Side-chain replacements in an antibody Fv designed against NlpE

The target is the copper resistance protein NlpE from Gammaproteobacteria.

Target sequence: MNKKPLIALMSVVALAACQDQKVESPQPAEQPVMADSAHSARTALDWNGIYKGSVPCSDCAGTNLLLELKMDGQYSLGRSYMDKMSAMVMEEGEFTWNDAGNAVQVGEYRFFVAENQLFLVASDEQRLVDDDGEPYTLSKDMM

Starting Fv, numbered sequentially along each chain: VH: EVQLQQSGPELEKPGASVKISCKASGYTFISFRINWVKQSNGKSLEWIGNILPGFGSISYNQKFKGRATLTVDKSSSTAYMQLKSLTSEDSAVYYCARNRHGIAAFTYWGQGTTLTVSS VL: DIQMTQSPASLSASVGETVTITCRASKNIENNLAWYQQKQGKSPQLLVYNANNLAEGVPSRFSGSGSGTQFSLKINSLQPEDFGSYYCQHYYDESLTFGGGTKLEIK

This is the structural model for those sequences.
Amino acid sequence: MNKKPLIALMSVVALAACQDQKVESPQPAEQPVMADSAHSARTALDWNGIYKGSVPCSDCAGTNLLLELKMDGQYSLGRSYMDKMSAMVMEEGEFTWNDAGNAVQVGEYRFFVAENQLFLVASDEQRLVDDDGEPYTLSKDMM
Amino acid sequence: EVQLQQSGPELEKPGASVKISCKASGYTFISFRINWVKQSNGKSLEWIGNILPGFGSISYNQKFKGRATLTVDKSSSTAYMQLKSLTSEDSAVYYCARNRHGIAAFTYWGQGTTLTVSS
Amino acid sequence: DIQMTQSPASLSASVGETVTITCRASKNIENNLAWYQQKQGKSPQLLVYNANNLAEGVPSRFSGSGSGTQFSLKINSLQPEDFGSYYCQHYYDESLTFGGGTKLEIK
């Protein structure tokens, strides 16, 4: 706590958002800067839409996700399981933003919101990656 | 190189608790489920449960619910399996294991931890 | 829980022979089946996943087959290092049940 507030309170630039800041997070950019509500993904990106990708599964090779984020704060989430013949299972609900406006909680999943992509993150917002170092990514379906 | 290094042998009495560790290296710990497997009498294999460290989400085999507790320490890349109220039937070798994304089966295994419960 | 019935429980064979081990599921598990090899005193090692895909580094003398409820592991031209125990496992649902094992011994 103290470290972060000190950094913020001191008008000091520091990151890290880590440096997870691929984002652009949209922030500030690079360099330019620092995260706050005015520069969050929620306020700066066209985050609503349909996303596809895969995430870890407890009893299967992976879970394919078809996720729609709606402007009214509702989501629709389809799951299908790799290498299984079962039909896609649909879930609907409300997603919520973190305080910084750069990640969303969608049911059991948390995603960092980037331009046209969602990255699966842990509850502390560390990015999850596969054995090749690639993040578990949902990509926006650009019709 | 993916490695799962388990804690050493345990000797306990009935009614005690034990906590077995599995230290992971060579991959991003938070990104993969760690599974726990019991092998009794050098033969029978049973899945105990798994945990995804990044979320702390846990699935248990119903047989072990209430007796086994799965936890992680992300800072040390270590998973733990605790058994309480031990009986002689808990004497077994316990393994941690994980899959690769895209393959559900267990690709990587720890070396095993022998637990002996005797009066 | 889905039961996995593995047979035979033990098998004796000579180097150079071909053997087949079978696993039967109590319900249709599609291709959600793995085979593991366990040598004495060692951890299990993945041989086959999704019924018929060889894991990385597994010799081509191993092959898996089957779907639904009937599965087989075939080992051609047995080598000295192939003796040990073999297990099937399903991952069709969260029961993740193993077969009872087959001990493959040198004749």

All structures and changes in binding described here are computed, not measured.

In trial 1, the light Y92N variant shows reduced predicted binding relative to the starting design, which serves as the first template. The replacement trades an aromatic ring in CDR-L3 for a small amide. Neither Fv is placed reliably on the target, so contacts cannot explain the difference.

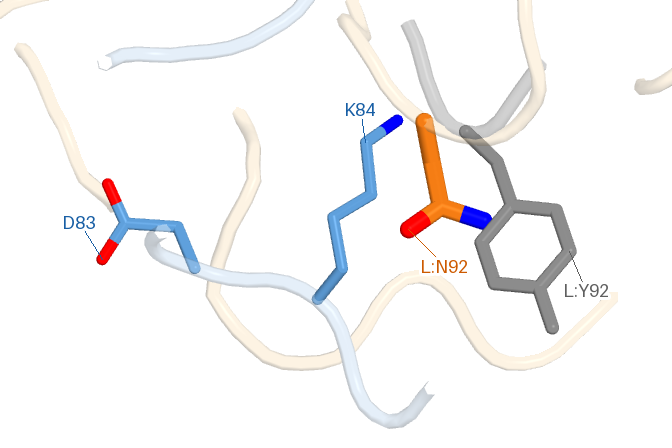
Light Y92N near target D83 and K84, with the old side chain gray, the new one orange and target residues blue. Here and below, any dashes link polar atoms that lie close in one sampled model; a bond that most other predictions lack is treated as absent in the text.

According to the prediction, the light Y92T variant of trial 2 binds worse than the template. The pose is again uncertain. Two small polar residues have now fallen short of tyrosine, which may indicate a preference for a large ring here.

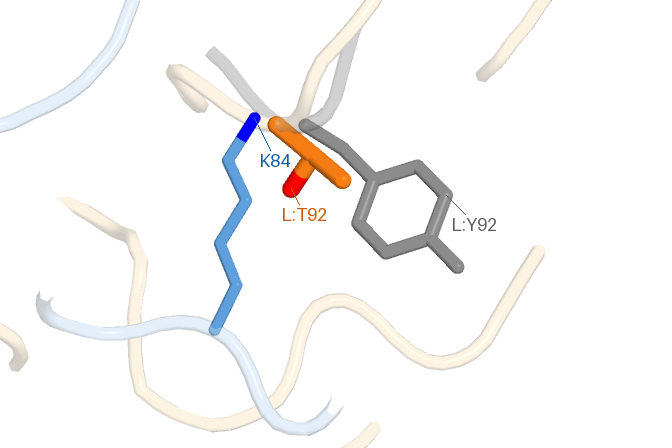
Light Y92T near target K84.

Following heavy F32H and A104P in trial 3, the Fv is predicted to bind more weakly. Histidine makes CDR-H1 more polar and proline constrains the CDR-H3 backbone, but without a dependable pose neither can be tied to the decline.

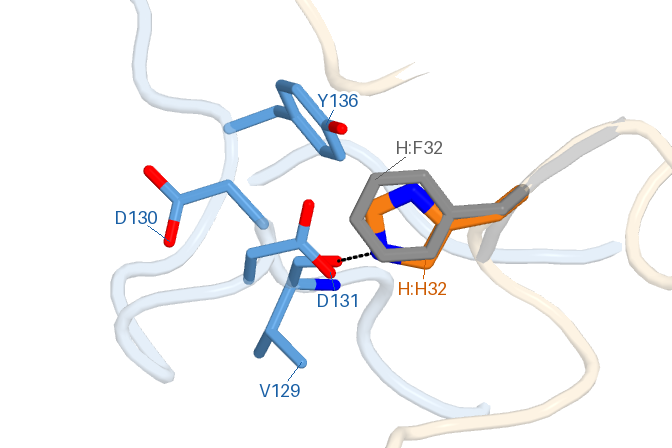
Heavy F32H near target V129, D130, D131 and Y136, with the old binder laid onto the new pose.

The heavy G102Q and I103G variant of trial 4 is a weaker predicted binder than the template. The pair moves a flexible glycine one step along CDR-H3 and removes a hydrophobic side chain. No contacts can be assigned before or after.

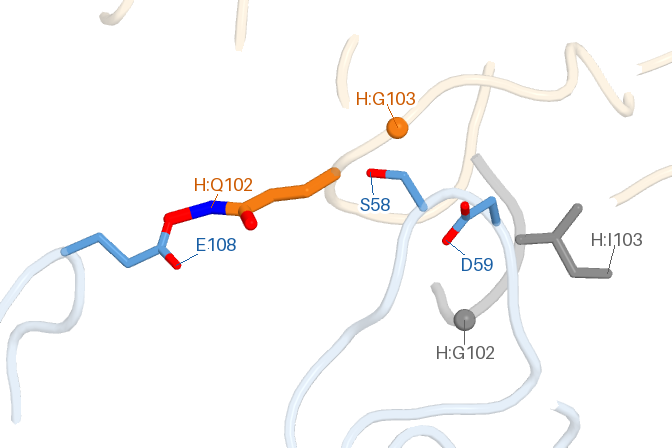
Heavy G102Q and I103G near target S58, D59 and E108, with the old binder laid onto the new pose.

In trial 5, the heavy A104K variant shows reduced computed binding. A long, positive side chain in CDR-H3 might seem suited to an acidic target, but the binding mode stays unresolved and offers no explanation. The starting design remains the template.

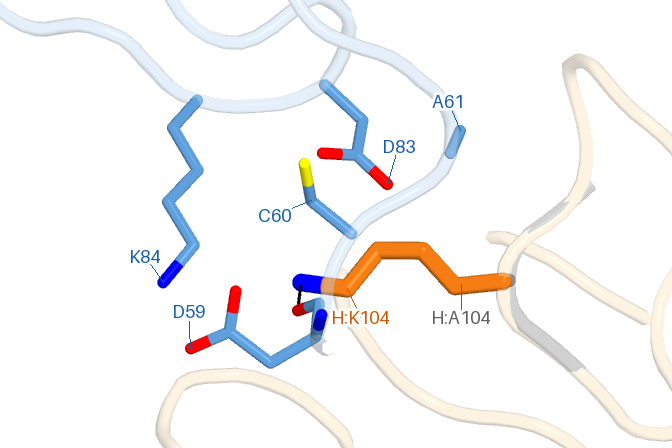
Heavy A104K near target D59, C60, A61, D83 and K84.

According to the prediction, the heavy H101T and light E30Q variant of trial 6 binds better than the template. A well-defined pose now emerges. Heavy T101 in CDR-H3 rests against target D130 and D131 and hydrogen bonds with both the backbone and the side chain of D131. Light Q30 in CDR-L1 lies against target K84 and M85 and hydrogen bonds to the M85 backbone. Both neutral, polar residues plausibly help anchor the Fv to target loops, although their contributions cannot be separated. This variant becomes the template.

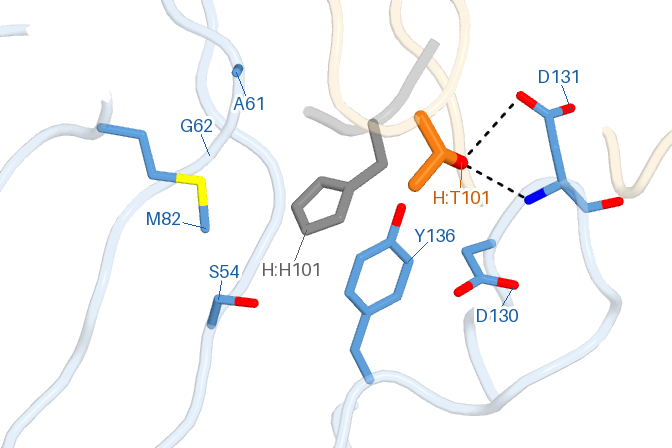
Heavy H101T with target D130, D131 and Y136 among the surrounding residues.

Following heavy A104T and light N31D in trial 7, the Fv is predicted to bind much more weakly. In the template, heavy A104 sits against target C60, and light N31 grazes target D83. The variant has no reliable pose. A branched side chain may fit poorly beside C60, or the new aspartate may repel D83.

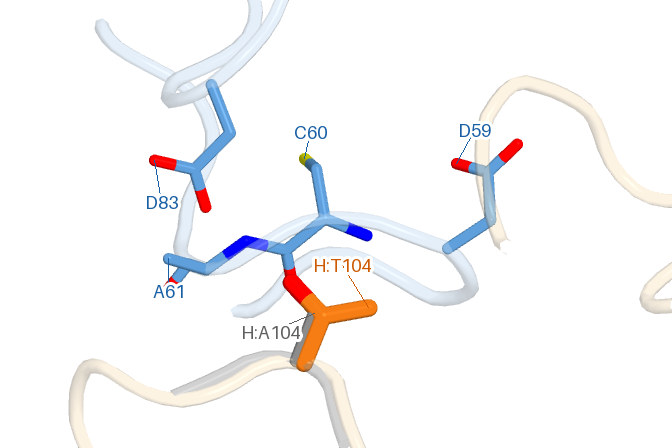
Heavy A104T near target D59, C60, A61 and D83.

The heavy R98S and light Y91T variant of trial 8 is a far weaker predicted binder than the template. Heavy R98 in CDR-H3 forms a salt bridge with target D131, and the backbone of light Y91 in CDR-L3 hydrogen bonds to target K84. With both replaced, the pose becomes uncertain. Serine cannot supply the positive charge, a likely cost, but losing the tyrosine ring may also matter.

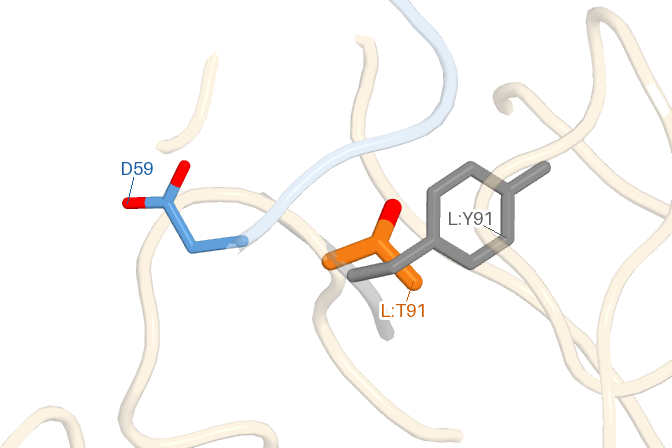
Light Y91T near target D59.

In trial 9, the heavy S57R variant shows essentially unchanged predicted binding. The CDR-H2 serine has no consistent partner, whereas arginine reaches target E108 and forms a salt bridge. Such a pair may gain little over the hydration it displaces. The replacement is not kept.

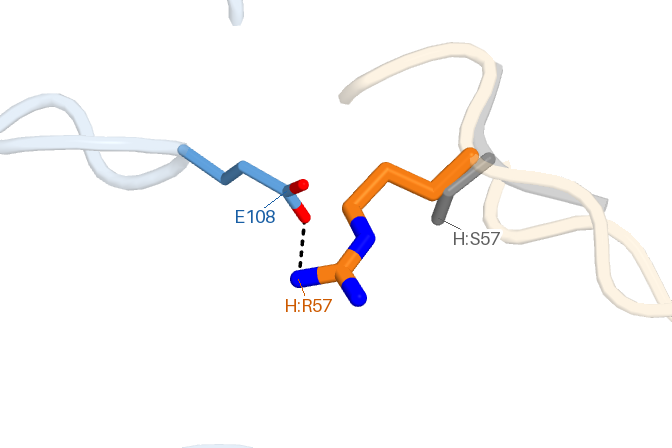
Heavy S57R near target E108.

According to the prediction, the heavy F55L and light D93N variant of trial 10 binds far better than the template. In CDR-H2, heavy F55 contacts target L120 and A122, whereas leucine settles against Y109 and L120. Light position 93 in CDR-L3 only brushes target D59 and K84, before and after. Elsewhere, heavy S31 and L52 gain packing with target V129 and P56, respectively, and heavy N50 hydrogen bonds to target S58, while a backbone hydrogen bond between heavy G54 and target S123 is lost. Leucine may fit the hydrophobic patch better, and asparagine may relieve repulsion near D59, but neither is tested alone. Both are carried forward.

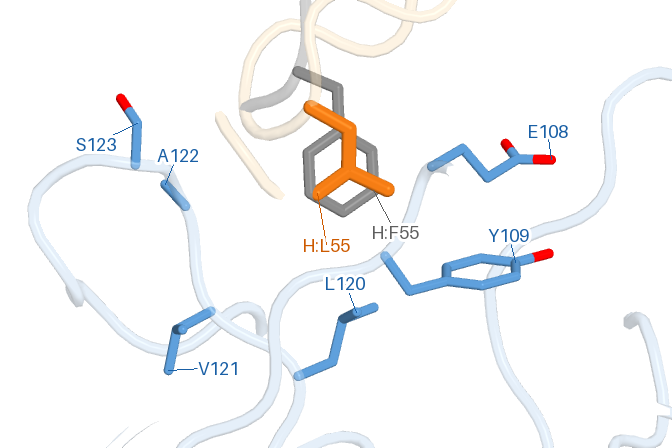
Heavy F55L with target Y109, L120 and A122 among the surrounding residues.

Following heavy G102P and I103L in trial 11, the Fv is predicted to bind much more weakly. Both original residues lie at the margin of target A61; proline keeps this faint contact and leucine does not. Heavy R100 gains packing with target D131, but heavy T101 loses it, and heavy N50 and S59 lose their hydrogen bonds to target S58. These more distant effects suggest that the pair disturbs how CDR-H3 seats the Fv.

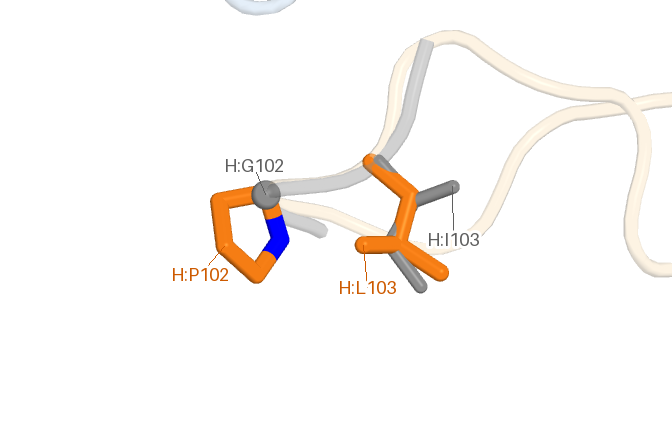
Heavy G102P and I103L, with the old binder laid onto the new pose and no target residue close enough to draw.

The heavy R98N and G102Y variant of trial 12 is a far weaker predicted binder than the template. It removes the arginine that pairs with target D131 and puts a bulky ring where glycine skims target A61. The Fv can no longer be placed with confidence. The result echoes earlier losses involving each position, though it isolates neither.

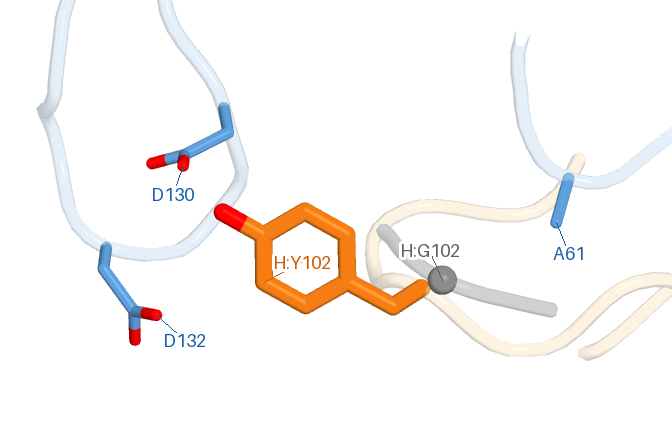
Heavy G102Y near target A61, D130 and D132, with the variant laid onto the earlier design's pose.

In trial 13, the heavy G54Y variant shows greatly reduced computed binding. The CDR-H2 glycine only lightly touches target A122, S123 and L128. Tyrosine packs against target Y109, L120 and L128 and hydrogen bonds to the backbone of R110 and V121, but the Fv shifts. Heavy R33 gains contacts with target C57, D59 and C60, while heavy T28, I30 and S31 lose their packing with target V129, Q126 and L128, respectively. The ring apparently makes room for itself at the expense of CDR-H1, a cost that its new contacts do not repay.

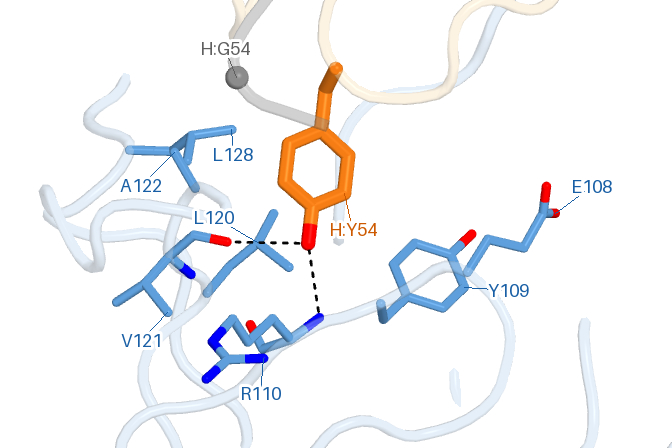
Heavy G54Y with target Y109, R110, L120, V121 and L128 among the surrounding residues.

According to the prediction, the heavy R33Y variant of trial 14 binds far better than the template. The CDR-H1 arginine leans on target S58, whereas tyrosine extends across P56, C57 and S58. A flat ring probably suits this uncharged stretch better than a flexible cation with no salt bridge. The gain comes despite lost packing of heavy S31 with target V129 and heavy L52 with target L128, and a lost hydrogen bond from heavy N50 to target S58. This variant becomes the template.

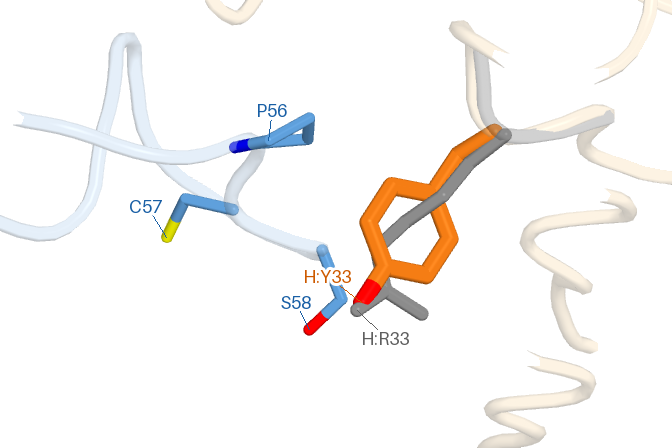
Heavy R33Y near target P56, C57 and S58.

Following light Y92W in trial 15, the Fv is predicted to bind about as strongly as before. The tyrosine hydrogen bonds to target K84 through its backbone. Tryptophan instead packs against that lysine, and light N32 gains a hydrogen bond to it. Together with trials 1 and 2, this suggests that either ring serves here better than a small polar residue. Tyrosine is retained.

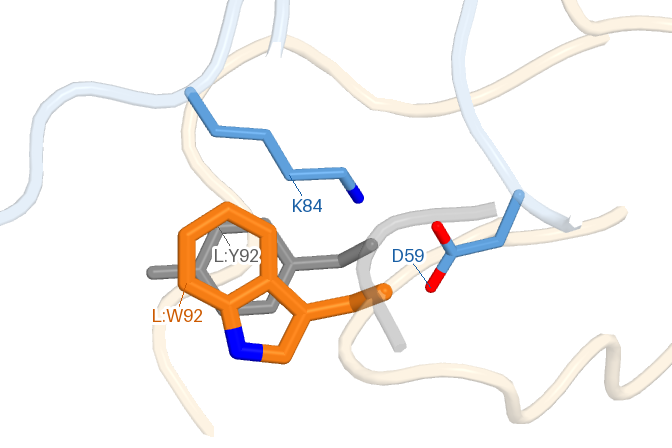
Light Y92W near target D59 and K84.

The heavy A104Q and light E94L variant of trial 16 is a weaker predicted binder than the template. Where alanine contacts only target C60, glutamine packs along D59, C60 and A61 and hydrogen bonds to their backbone. Light L94 in CDR-L3 keeps the glutamate's backbone hydrogen bond to target D59 and adds packing there. Heavy S31 regains packing with target V129, but light N50 loses its hydrogen bond to target D83. The mostly richer contacts do not readily explain the decline, and the template stands.

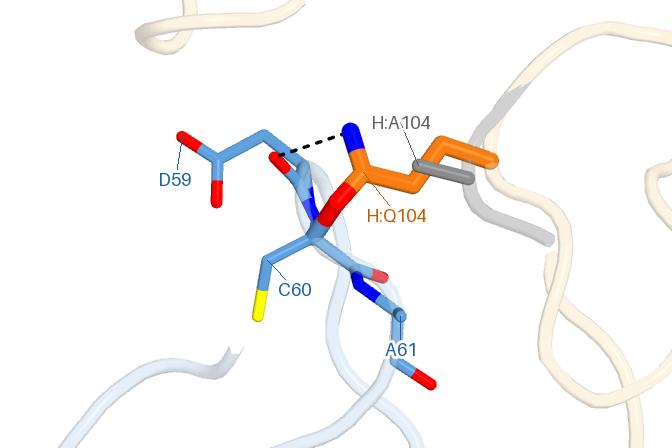
Heavy A104Q near target D59, C60 and A61.

In trial 17, the heavy F32Y and light N32D variant shows greatly reduced predicted binding. Tyrosine preserves the phenylalanine's packing with target D130 and D131 and adds hydrogen bonding to D131, while heavy S31 gains packing with target V129. In CDR-L1, light position 32 exchanges a hydrogen bond to the backbone of target D83 for a salt bridge with K84. Light Q30 loses its packing with K84, and light N50 its hydrogen bond to D83. A negative charge near D83 may unsettle this network, although the tyrosine could also be responsible.

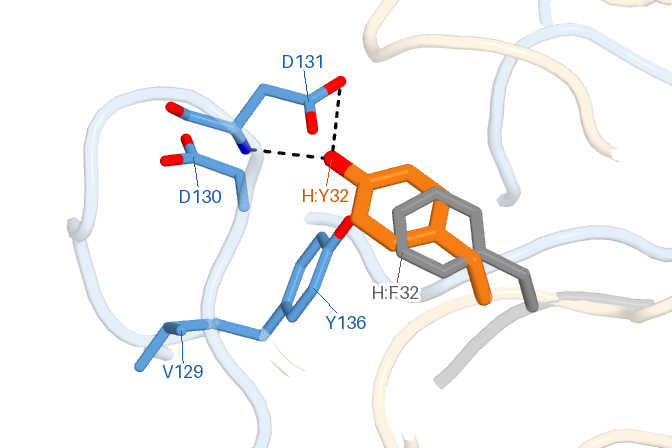
Heavy F32Y near target V129, D130, D131 and Y136.

The best design is the trial 14 variant, carrying heavy R33Y, F55L and H101T with light E30Q and D93N. It is predicted to bind far better than the starting Fv, through a confidently modelled interface.

Final Fv: VH: EVQLQQSGPELEKPGASVKISCKASGYTFISFYINWVKQSNGKSLEWIGNILPGLGSISYNQKFKGRATLTVDKSSSTAYMQLKSLTSEDSAVYYCARNRTGIAAFTYWGQGTTLTVSS VL: DIQMTQSPASLSASVGETVTITCRASKNIQNNLAWYQQKQGKSPQLLVYNANNLAEGVPSRFSGSGSGTQFSLKINSLQPEDFGSYYCQHYYNESLTFGGGTKLEIK

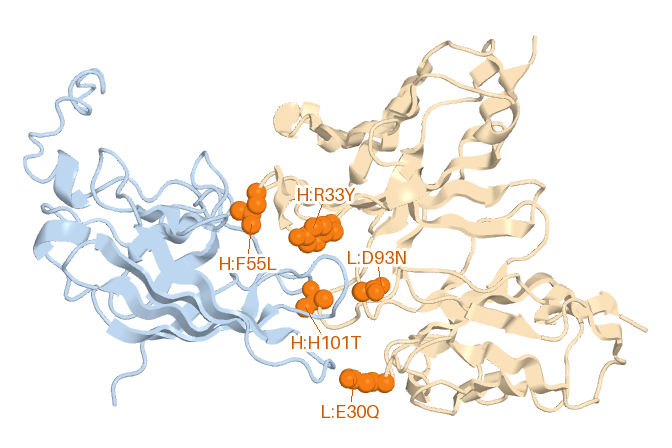
The final complex, with the target pale blue, the binder pale orange and side chains that differ from the start as orange spheres.

Against this target, the predictions favor an aromatic ring at heavy 33 over target P56 to S58, the only gain traced to a single replacement. They also favor leucine at heavy 55 against target Y109 and L120. Target D131 is best met by the positive charge of heavy R98, the small hydroxyl-bearing side chain of heavy T101 and the ring of heavy F32. On the light chain, neutral amides suit the modelled interface: Q30, N32 and N50 along target D83 to M85, and N93 near target D59 and K84. Light 92 appears to prefer an aromatic residue.

The predictions disfavor bulk at heavy G54, which displaces CDR-H1 from target Q126, L128 and V129. Every variant that enlarges heavy G102 or A104, removes heavy R98 or adds aspartate at light 31 or 32 also fares worse, though nearly all carry a second replacement. An added salt bridge or hydrogen bond is not enough in itself; the favored side chains are those that appear to fit without disturbing the rest of the interface.